A tyrosine sits in the middle of this binding site, with a hydrophobic patch on one side and arginines and lysines on the other. It belongs to the target, the addiction module antitoxin RelB from Candidatus Peregrinibacteria.

Target sequence: MAFRSSAKRDLARIARPLRRTILAACRDVFDDWAIGKPLRGPLSGYRMHRAGVYRILYAVRESASIEIVAIGHRKDIYERVTK

Starting 64-residue minibinder: MRETKRAIYRAARRDPREGIDVANRAIDRLQDEMPRTGATDGSELSDQIDELDAILIFLYALAN

In silico complex, binder last:
């Protein structure tokens, strides 16, 4: 699993029980990157997978390798990543 | 869903932050209807949430 430094920091801010749930959702992305939806416009090139009220943003490289770039609550993450 | 999007855009014309608030409340309602998991098995509700997320992204970019 590849996590960008920003995504590692995001995970560290999340309480442990919820962090385990989010990591399981990240594994689902690594198992099948197609489960998330492609984003358009300002976040074009990324995909998004939902884990409850959380969103997992990731990129798929041409080698089908996956990098988790950001993790956050729906009400926070999109503002943070579109700045 | 058409009515929901119309309400969001009507609010956003006044102030993008108002549109964001309307969109977030609509998503809250849909997520309360879904099972509490990371799965996307509720395909219609899941698709609606994805569509509203796309509108949120657009509105946040507009508000910046």
């Amino acid at each position: 699993m590849a996590f960008r430094s920003s995504a590692k920091r995001d995970l560290a801010r999340i309480a442990r029980p919820l962090r385990r749930t989010i990591l399981a959702a990240c594994r689902d992305v690594f198992d099948d990157w197609a489960i998330g939806k492609p984003l358009r416009g300002p976040l074009s090139g990324y995909r998004m997978h939902r884990a409850g009220v959380y969103r997992i943003l990731y990129a798929v490289r041409e080698s089908a390798s996956i990098e988790i770039v950001a993790i956050g609550h729906r009400k926070d993450i999109y503002e943070r990543v579109t700045k | 869903m058409r009515e929901t999007k119309r309400a969001i855009y009507r609010a956003a014309r006044r102030d993008p932050r108002e549109g964001i608030d309307v969109a977030n409340r609509a998503i809250d309602r849909l997520q309360d209807e879904m099972p509490r998991t990371g799965a996307t098995d509720g395909s219609e509700l899941s698709d609606q949430i994805d569509e509203l997320d796309a509108i949120l992204i657009f509105l946040y970019a507009l508000a910046n």

The binder's second helix faced target R74 and K75, while its third lay across that tyrosine, Y78. All structures and effects on binding described here came from calculation, not experiment. Each mutant was made from and compared with the best design so far, called the parent.

## Mutant 1

Y60L replaced a binder tyrosine that lay against target Y78 and E79 and hydrogen-bonded to the K75 backbone. Predicted affinity was lower. Leucine still touched Y78 and E79 but lost the hydrogen bond, and probably covered this surface less well.

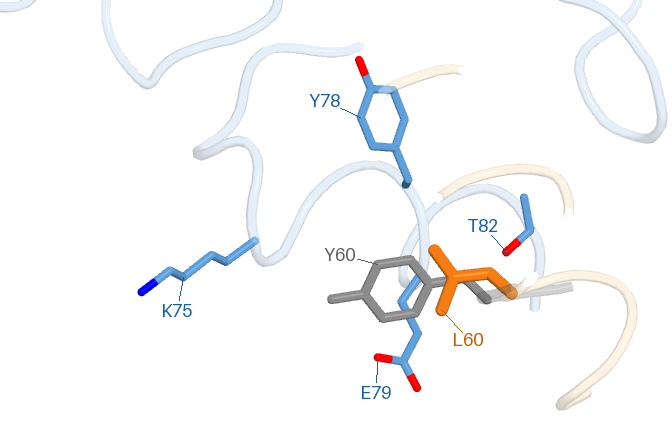
Y60L is shown near target K75, Y78, E79 and T82, with the old side chain gray, the new one orange and target residues blue. These views use one predicted model apiece and draw its polar contacts as dashes; some don't hold up in repeat predictions, and the text doesn't count them.

## Mutant 2

I27V+S46I+D50E+D53S altered the binder's contacts with target R74 (from I27), R50 (S46 and D50), K37 (D50), and M48, R55 and Y78 (D53). The combination was predicted to weaken binding greatly. No reliable complex emerged, and no single swap could be blamed.

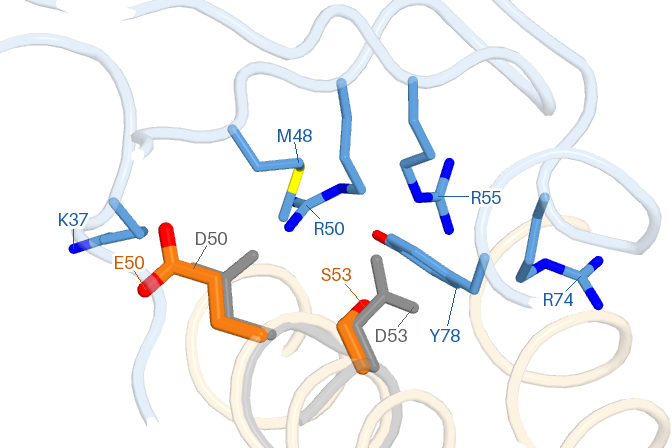
D53S and D50E are overlaid on the parent's pose near target K37, R50, R55 and Y78.

## Mutant 3

I27Q replaced an isoleucine resting against target R74. Predicted affinity was higher, and this mutant became the parent. Glutamine kept the packing and added a hydrogen bond to R74, although binder N24 and Q31 lost theirs. An amide probably suits this spot because it can accept a hydrogen bond from arginine, which a hydrocarbon cannot.

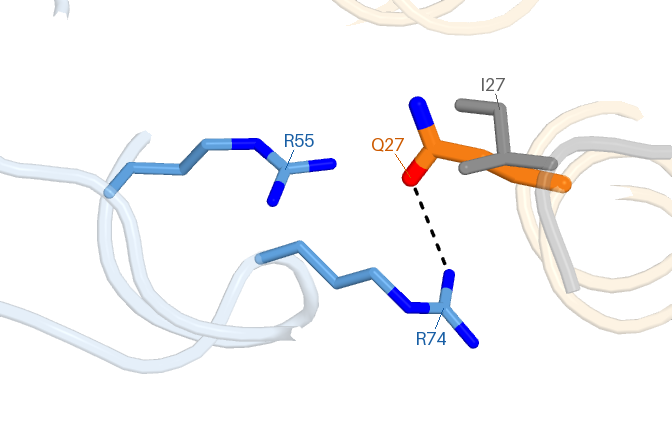
I27Q is shown beside target R55 and R74.

## Mutant 4

Y60P removed the ring that met target K75, Y78 and E79. Predicted affinity fell sharply. Proline touched only E79, and binder A61 lost contact with target P42. Besides offering little surface, proline probably disturbed the helix, since it lacks a backbone amide hydrogen.

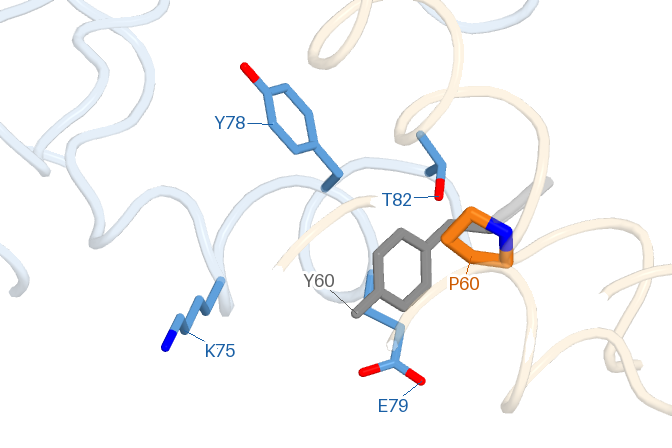
Y60P is shown with target K75, Y78, E79 and T82.

## Mutant 5

D41S+D47E+Y60D+A61L changed that same tyrosine, along with binder A61, which touched target P42; D47, which grazed target K37; and D41, which had no lasting partner. Modelled binding was much weaker. The binder could not be placed reliably, so loss of the ring was only one possible cause.

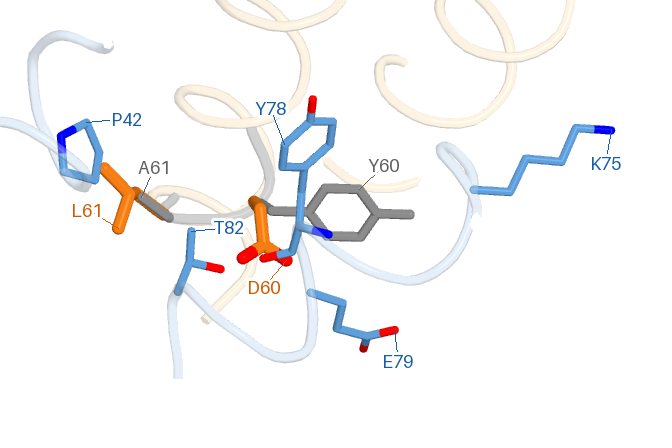
Y60D and A61L are superimposed on the parent's pose near target P42, Y78 and E79.

## Mutant 6

Q31Y+S46T+D53N+Y60F affected contacts with target G52, V53 and R74 (from Q31), R50 (S46), M48, R55 and Y78 (D53), and K75, Y78 and E79 (Y60). Predicted affinity was far lower, and the binding arrangement was uncertain. Neutralizing binder D53, which had formed a salt bridge with R55, may have contributed.

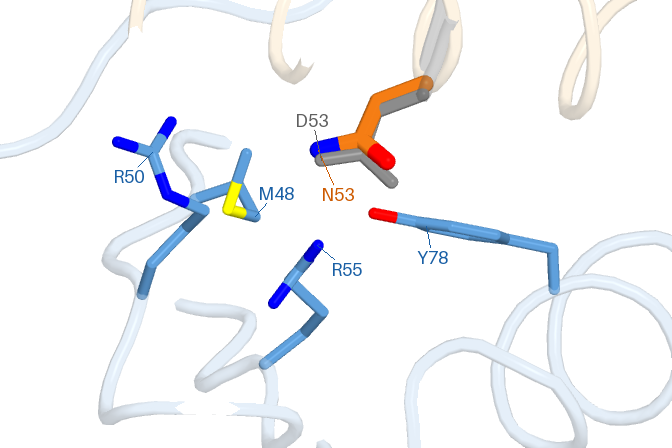
D53N is laid onto the parent's pose among target M48, R50, R55 and Y78.

## Mutant 7

D28E+Q31E+D50E+Y60W spanned both contact helices. Binder D28 had paired with target R74 and K75, and D50 with K37 and R50. Binder Q31 had met G52, V53 and R74, while Y60 had met K75, Y78 and E79. Together the swaps were predicted to strengthen binding, and all four passed into the new parent.

Binder E28 paired with K75 alone, E31 formed a salt bridge with target R55, and E50 kept its bridges while adding packing against R50. W60 spread across target Y78, E79 and T82, though binder R17 lost its bridge to E79. Extra negative charge and a broader ring both plausibly helped, but this mutant could not separate them.

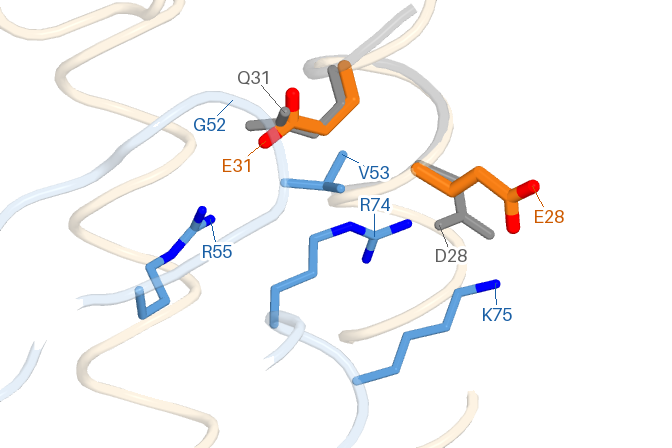
Q31E and D28E are shown with target G52, V53, R55, R74 and K75.

## Mutant 8

E31F+L56Y+I57W+N64L changed the partners of target R55 (E31), Y78 (L56 and I57), L39, P42 and L43 (I57), and E79, T82 and K83 (N64). Predicted affinity dropped steeply. Without a trustworthy structure, crowding by the larger rings and loss of a salt bridge remained conjectures.

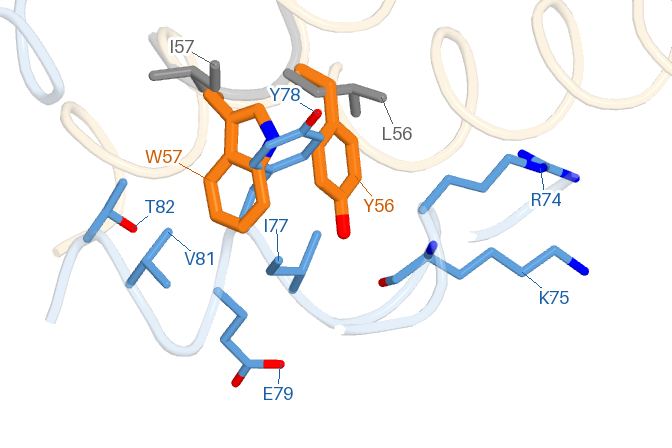
I57W and L56Y are overlaid on the parent's pose near target R74, I77, Y78 and V81.

## Mutant 9

W60Y restored tyrosine where tryptophan had covered target Y78, E79 and T82. The reversal was predicted to weaken binding greatly. Tyrosine retained Y78 and E79 but missed T82, and the return of binder R17's bridge to E79 did not compensate. This isolated the value of tryptophan in this parent, probably a result of its wider surface.

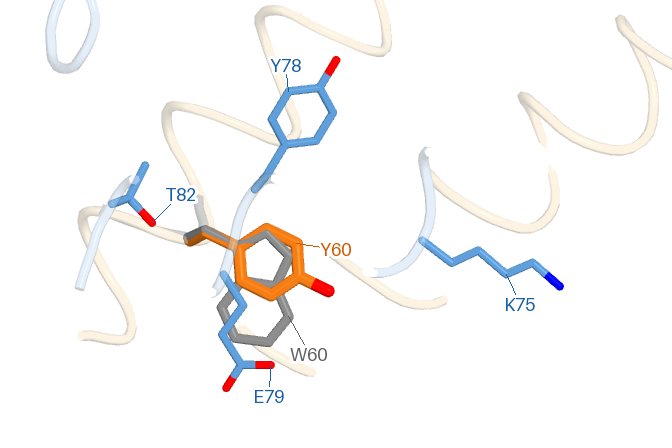
W60Y is shown against target K75, Y78, E79 and T82.

## Mutant 10

Q27M+E28D+T40G+L56R replaced the partners of target R74 (Q27), K75 (E28) and Y78 (L56), plus binder loop residue T40, which made no steady contact. Computed affinity was much lower, with no dependable placement of the binder. An added arginine may have been repelled by the basic site, but it was not tested alone.

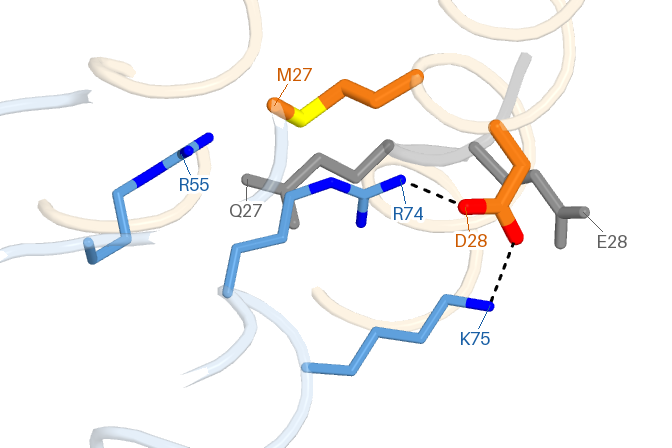
Q27M and E28D are shown near target R55, R74 and K75.

## Mutant 11

Q27V removed the amide that hydrogen-bonded to target R74. The swap was predicted to weaken binding. Valine still leaned on R74 but could not make that bond, and binder E28 lost its bridge to target K75. As in mutant 3, the polar side chain seemed the better partner for arginine.

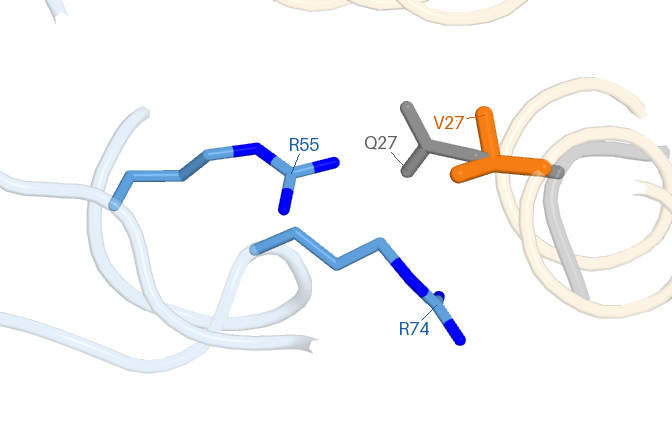
Q27V is shown beside target R55 and R74.

## Mutant 12

E28D shortened the acid paired with target K75. Predicted affinity was essentially unchanged, and the parent was kept. Aspartate bridged to both R74 and K75, while binder E31 lost its bridge to target R55, so gain and loss may have cancelled.

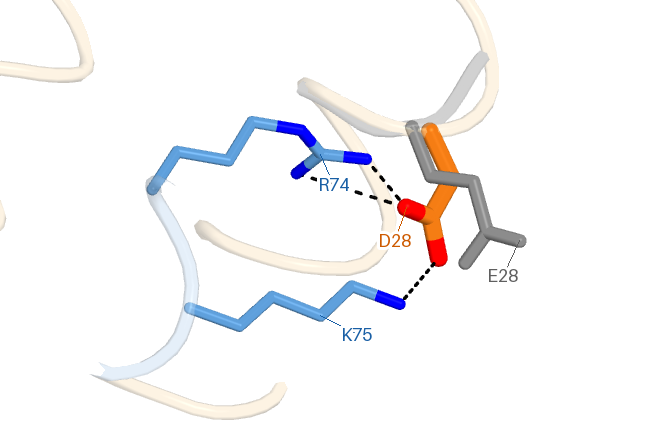
E28D is shown with target R74 and K75.

## Mutant 13

I57F replaced an isoleucine nestled among target L39, P42, L43 and Y78. Predicted affinity was far lower. Phenylalanine left P42 and reached target M48 and V81, while binder N24 and S46 lost backbone hydrogen bonds to target R74 and R50. The bulkier ring may have shifted the binder, gaining local contacts at the expense of distant ones.

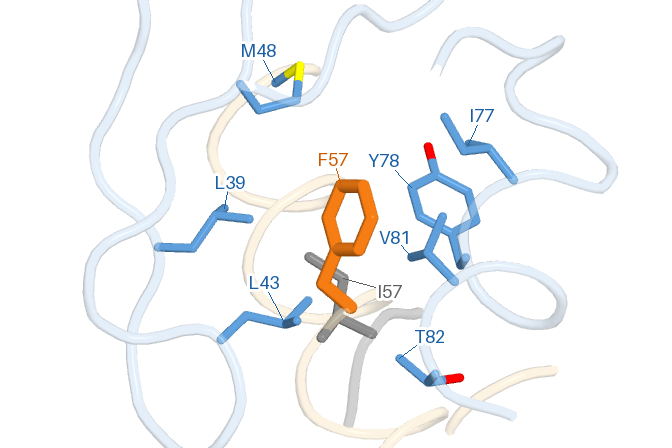
I57F is shown among target L39, L43, M48, Y78 and V81.

## Mutant 14

E28I put a hydrocarbon in place of the acid paired with target K75. Modelled binding weakened greatly, and no convincing complex remained. Since aspartate had been tolerated, negative charge probably mattered more here than length.

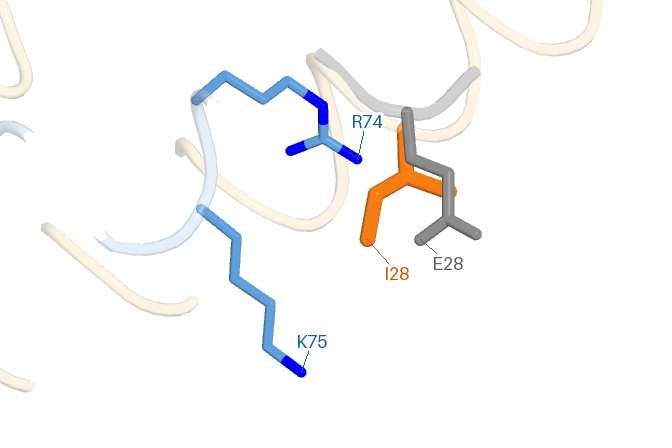
E28I is shown near target R74 and K75.

## Mutant 15

Q27N+E28Q+D53E+L56Q altered contacts with target R74 (from Q27), K75 (E28), M48 and R55 (D53), and Y78 (D53 and L56). A large fall in predicted affinity followed. The binder's position was unresolved, leaving lost charge, altered reach and reduced hydrophobic packing as possible causes.

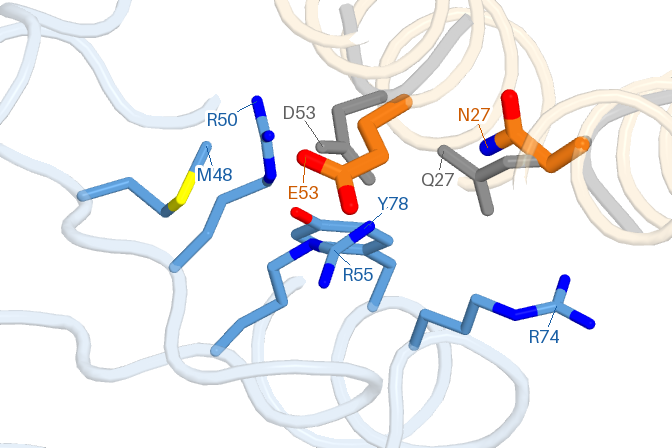
D53E and Q27N are laid onto the parent's pose near target M48, R55, R74 and Y78.

## Mutant 16

N24K+E28D+E31Y+E50R changed binder N24, which shared a backbone hydrogen bond with target R74, and the acids paired with target K75 (E28), R55 (E31), and K37 and R50 (E50). Predicted affinity was much lower. No credible arrangement was found, perhaps because the swaps brought positive charge to an already positive surface.

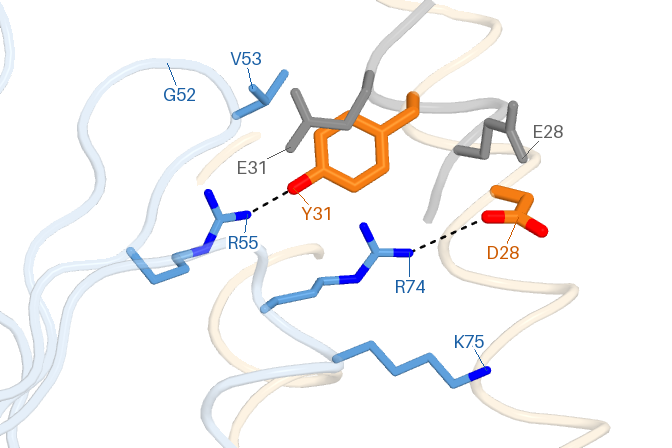
E31Y and E28D are shown near target G52, V53, R55, R74 and K75.

## Mutant 17

F58H replaced a ring that only brushed target P42. Predicted binding stayed about the same, so the parent stood. Histidine made no persistent target contact, suggesting that this position contributed little to the interface.

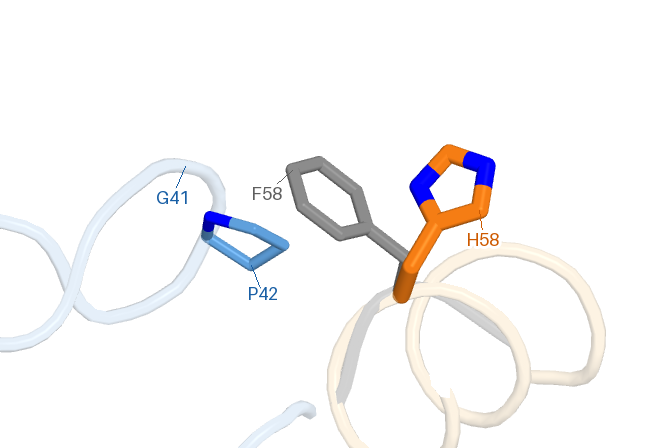
F58H is shown beside target G41 and P42.

## Mutant 18

E28M+E50M+D53E+W60S changed the acids paired with target K75 (E28), K37 and R50 (E50), and R55 (D53), along with the ring covering Y78, E79 and T82. The set was predicted to weaken binding severely and gave no reliable complex. Earlier single swaps made binder positions 28 and 60 likely contributors.

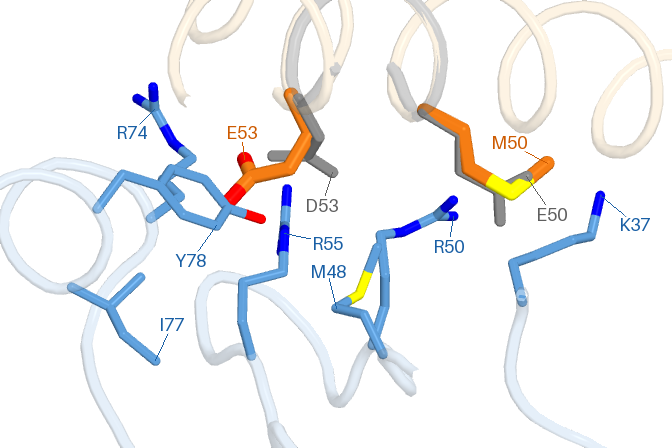
D53E and E50M are superimposed on the parent's pose near target K37, R50, R55 and Y78.

## Mutant 19

Q27A+A39K+E50D+W60F replaced the partners of target R74 (Q27), K37 and R50 (E50), and Y78, E79 and T82 (W60), plus binder A39, a loop residue without a steady partner. Predicted affinity was lower.

Binder A27 lost the hydrogen bond to R74 and F60 missed T82, while D50 kept its salt bridges. Binder K39 paired with target D28 and touched target H49. These new contacts may explain why the loss was milder than with W60Y, although their effect was not isolated.

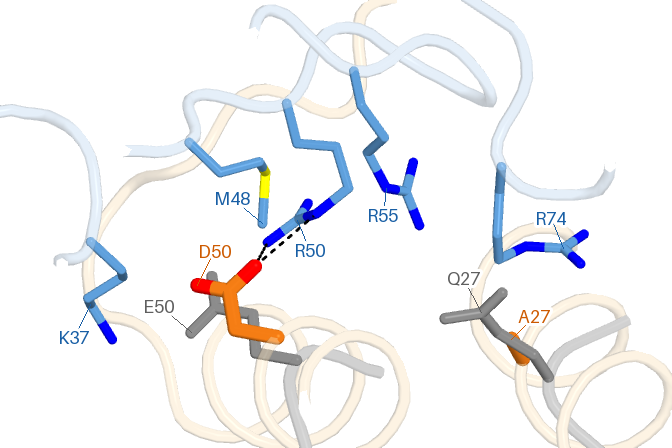
E50D and Q27A are shown with target K37, R50, R55 and R74.

## What the predictions favor

The best design was mutant 7, which carried I27Q+D28E+Q31E+D50E+Y60W relative to the start. Its predicted affinity was far higher than the starting design's, and its interface was modelled with confidence.

Final sequence: MRETKRAIYRAARRDPREGIDVANRAQERLEDEMPRTGATDGSELSDQIEELDAILIFLWALAN

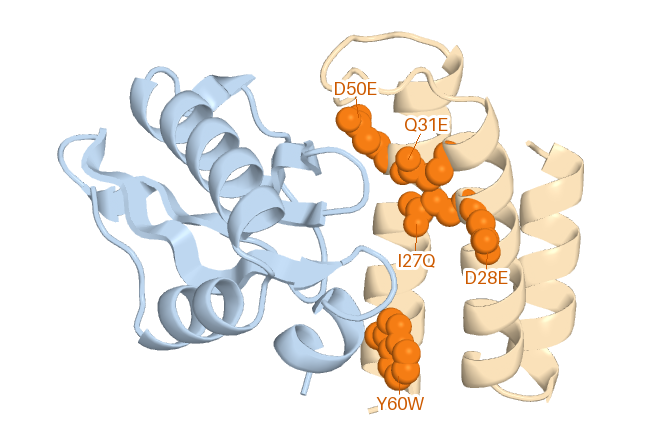
The final complex is shown with the target pale blue, the binder pale orange and side chains that differ from the start as orange spheres.

Single swaps gave the firmest guidance. On the binder, the predictions favored tryptophan at 60 to cover target Y78, E79 and T82, and isoleucine at 57 to fit the hydrophobic patch. They also favored glutamine at 27 to hydrogen-bond with target R74, and either acid at 28 to pair with target K75.

Binder acids at 31 and 53 met target R55, and the acid at 50 met K37 and R50, while binder L56 lay on Y78. These positions changed only in combinations, so their individual worth was less certain.

The predictions disfavored smaller residues or proline at binder position 60, a bulky ring at 57, and branched hydrocarbons at 27 or 28. More tentatively, they argued against stripping acids from, or adding positive charge to, the face that meets the target's arginines and lysines.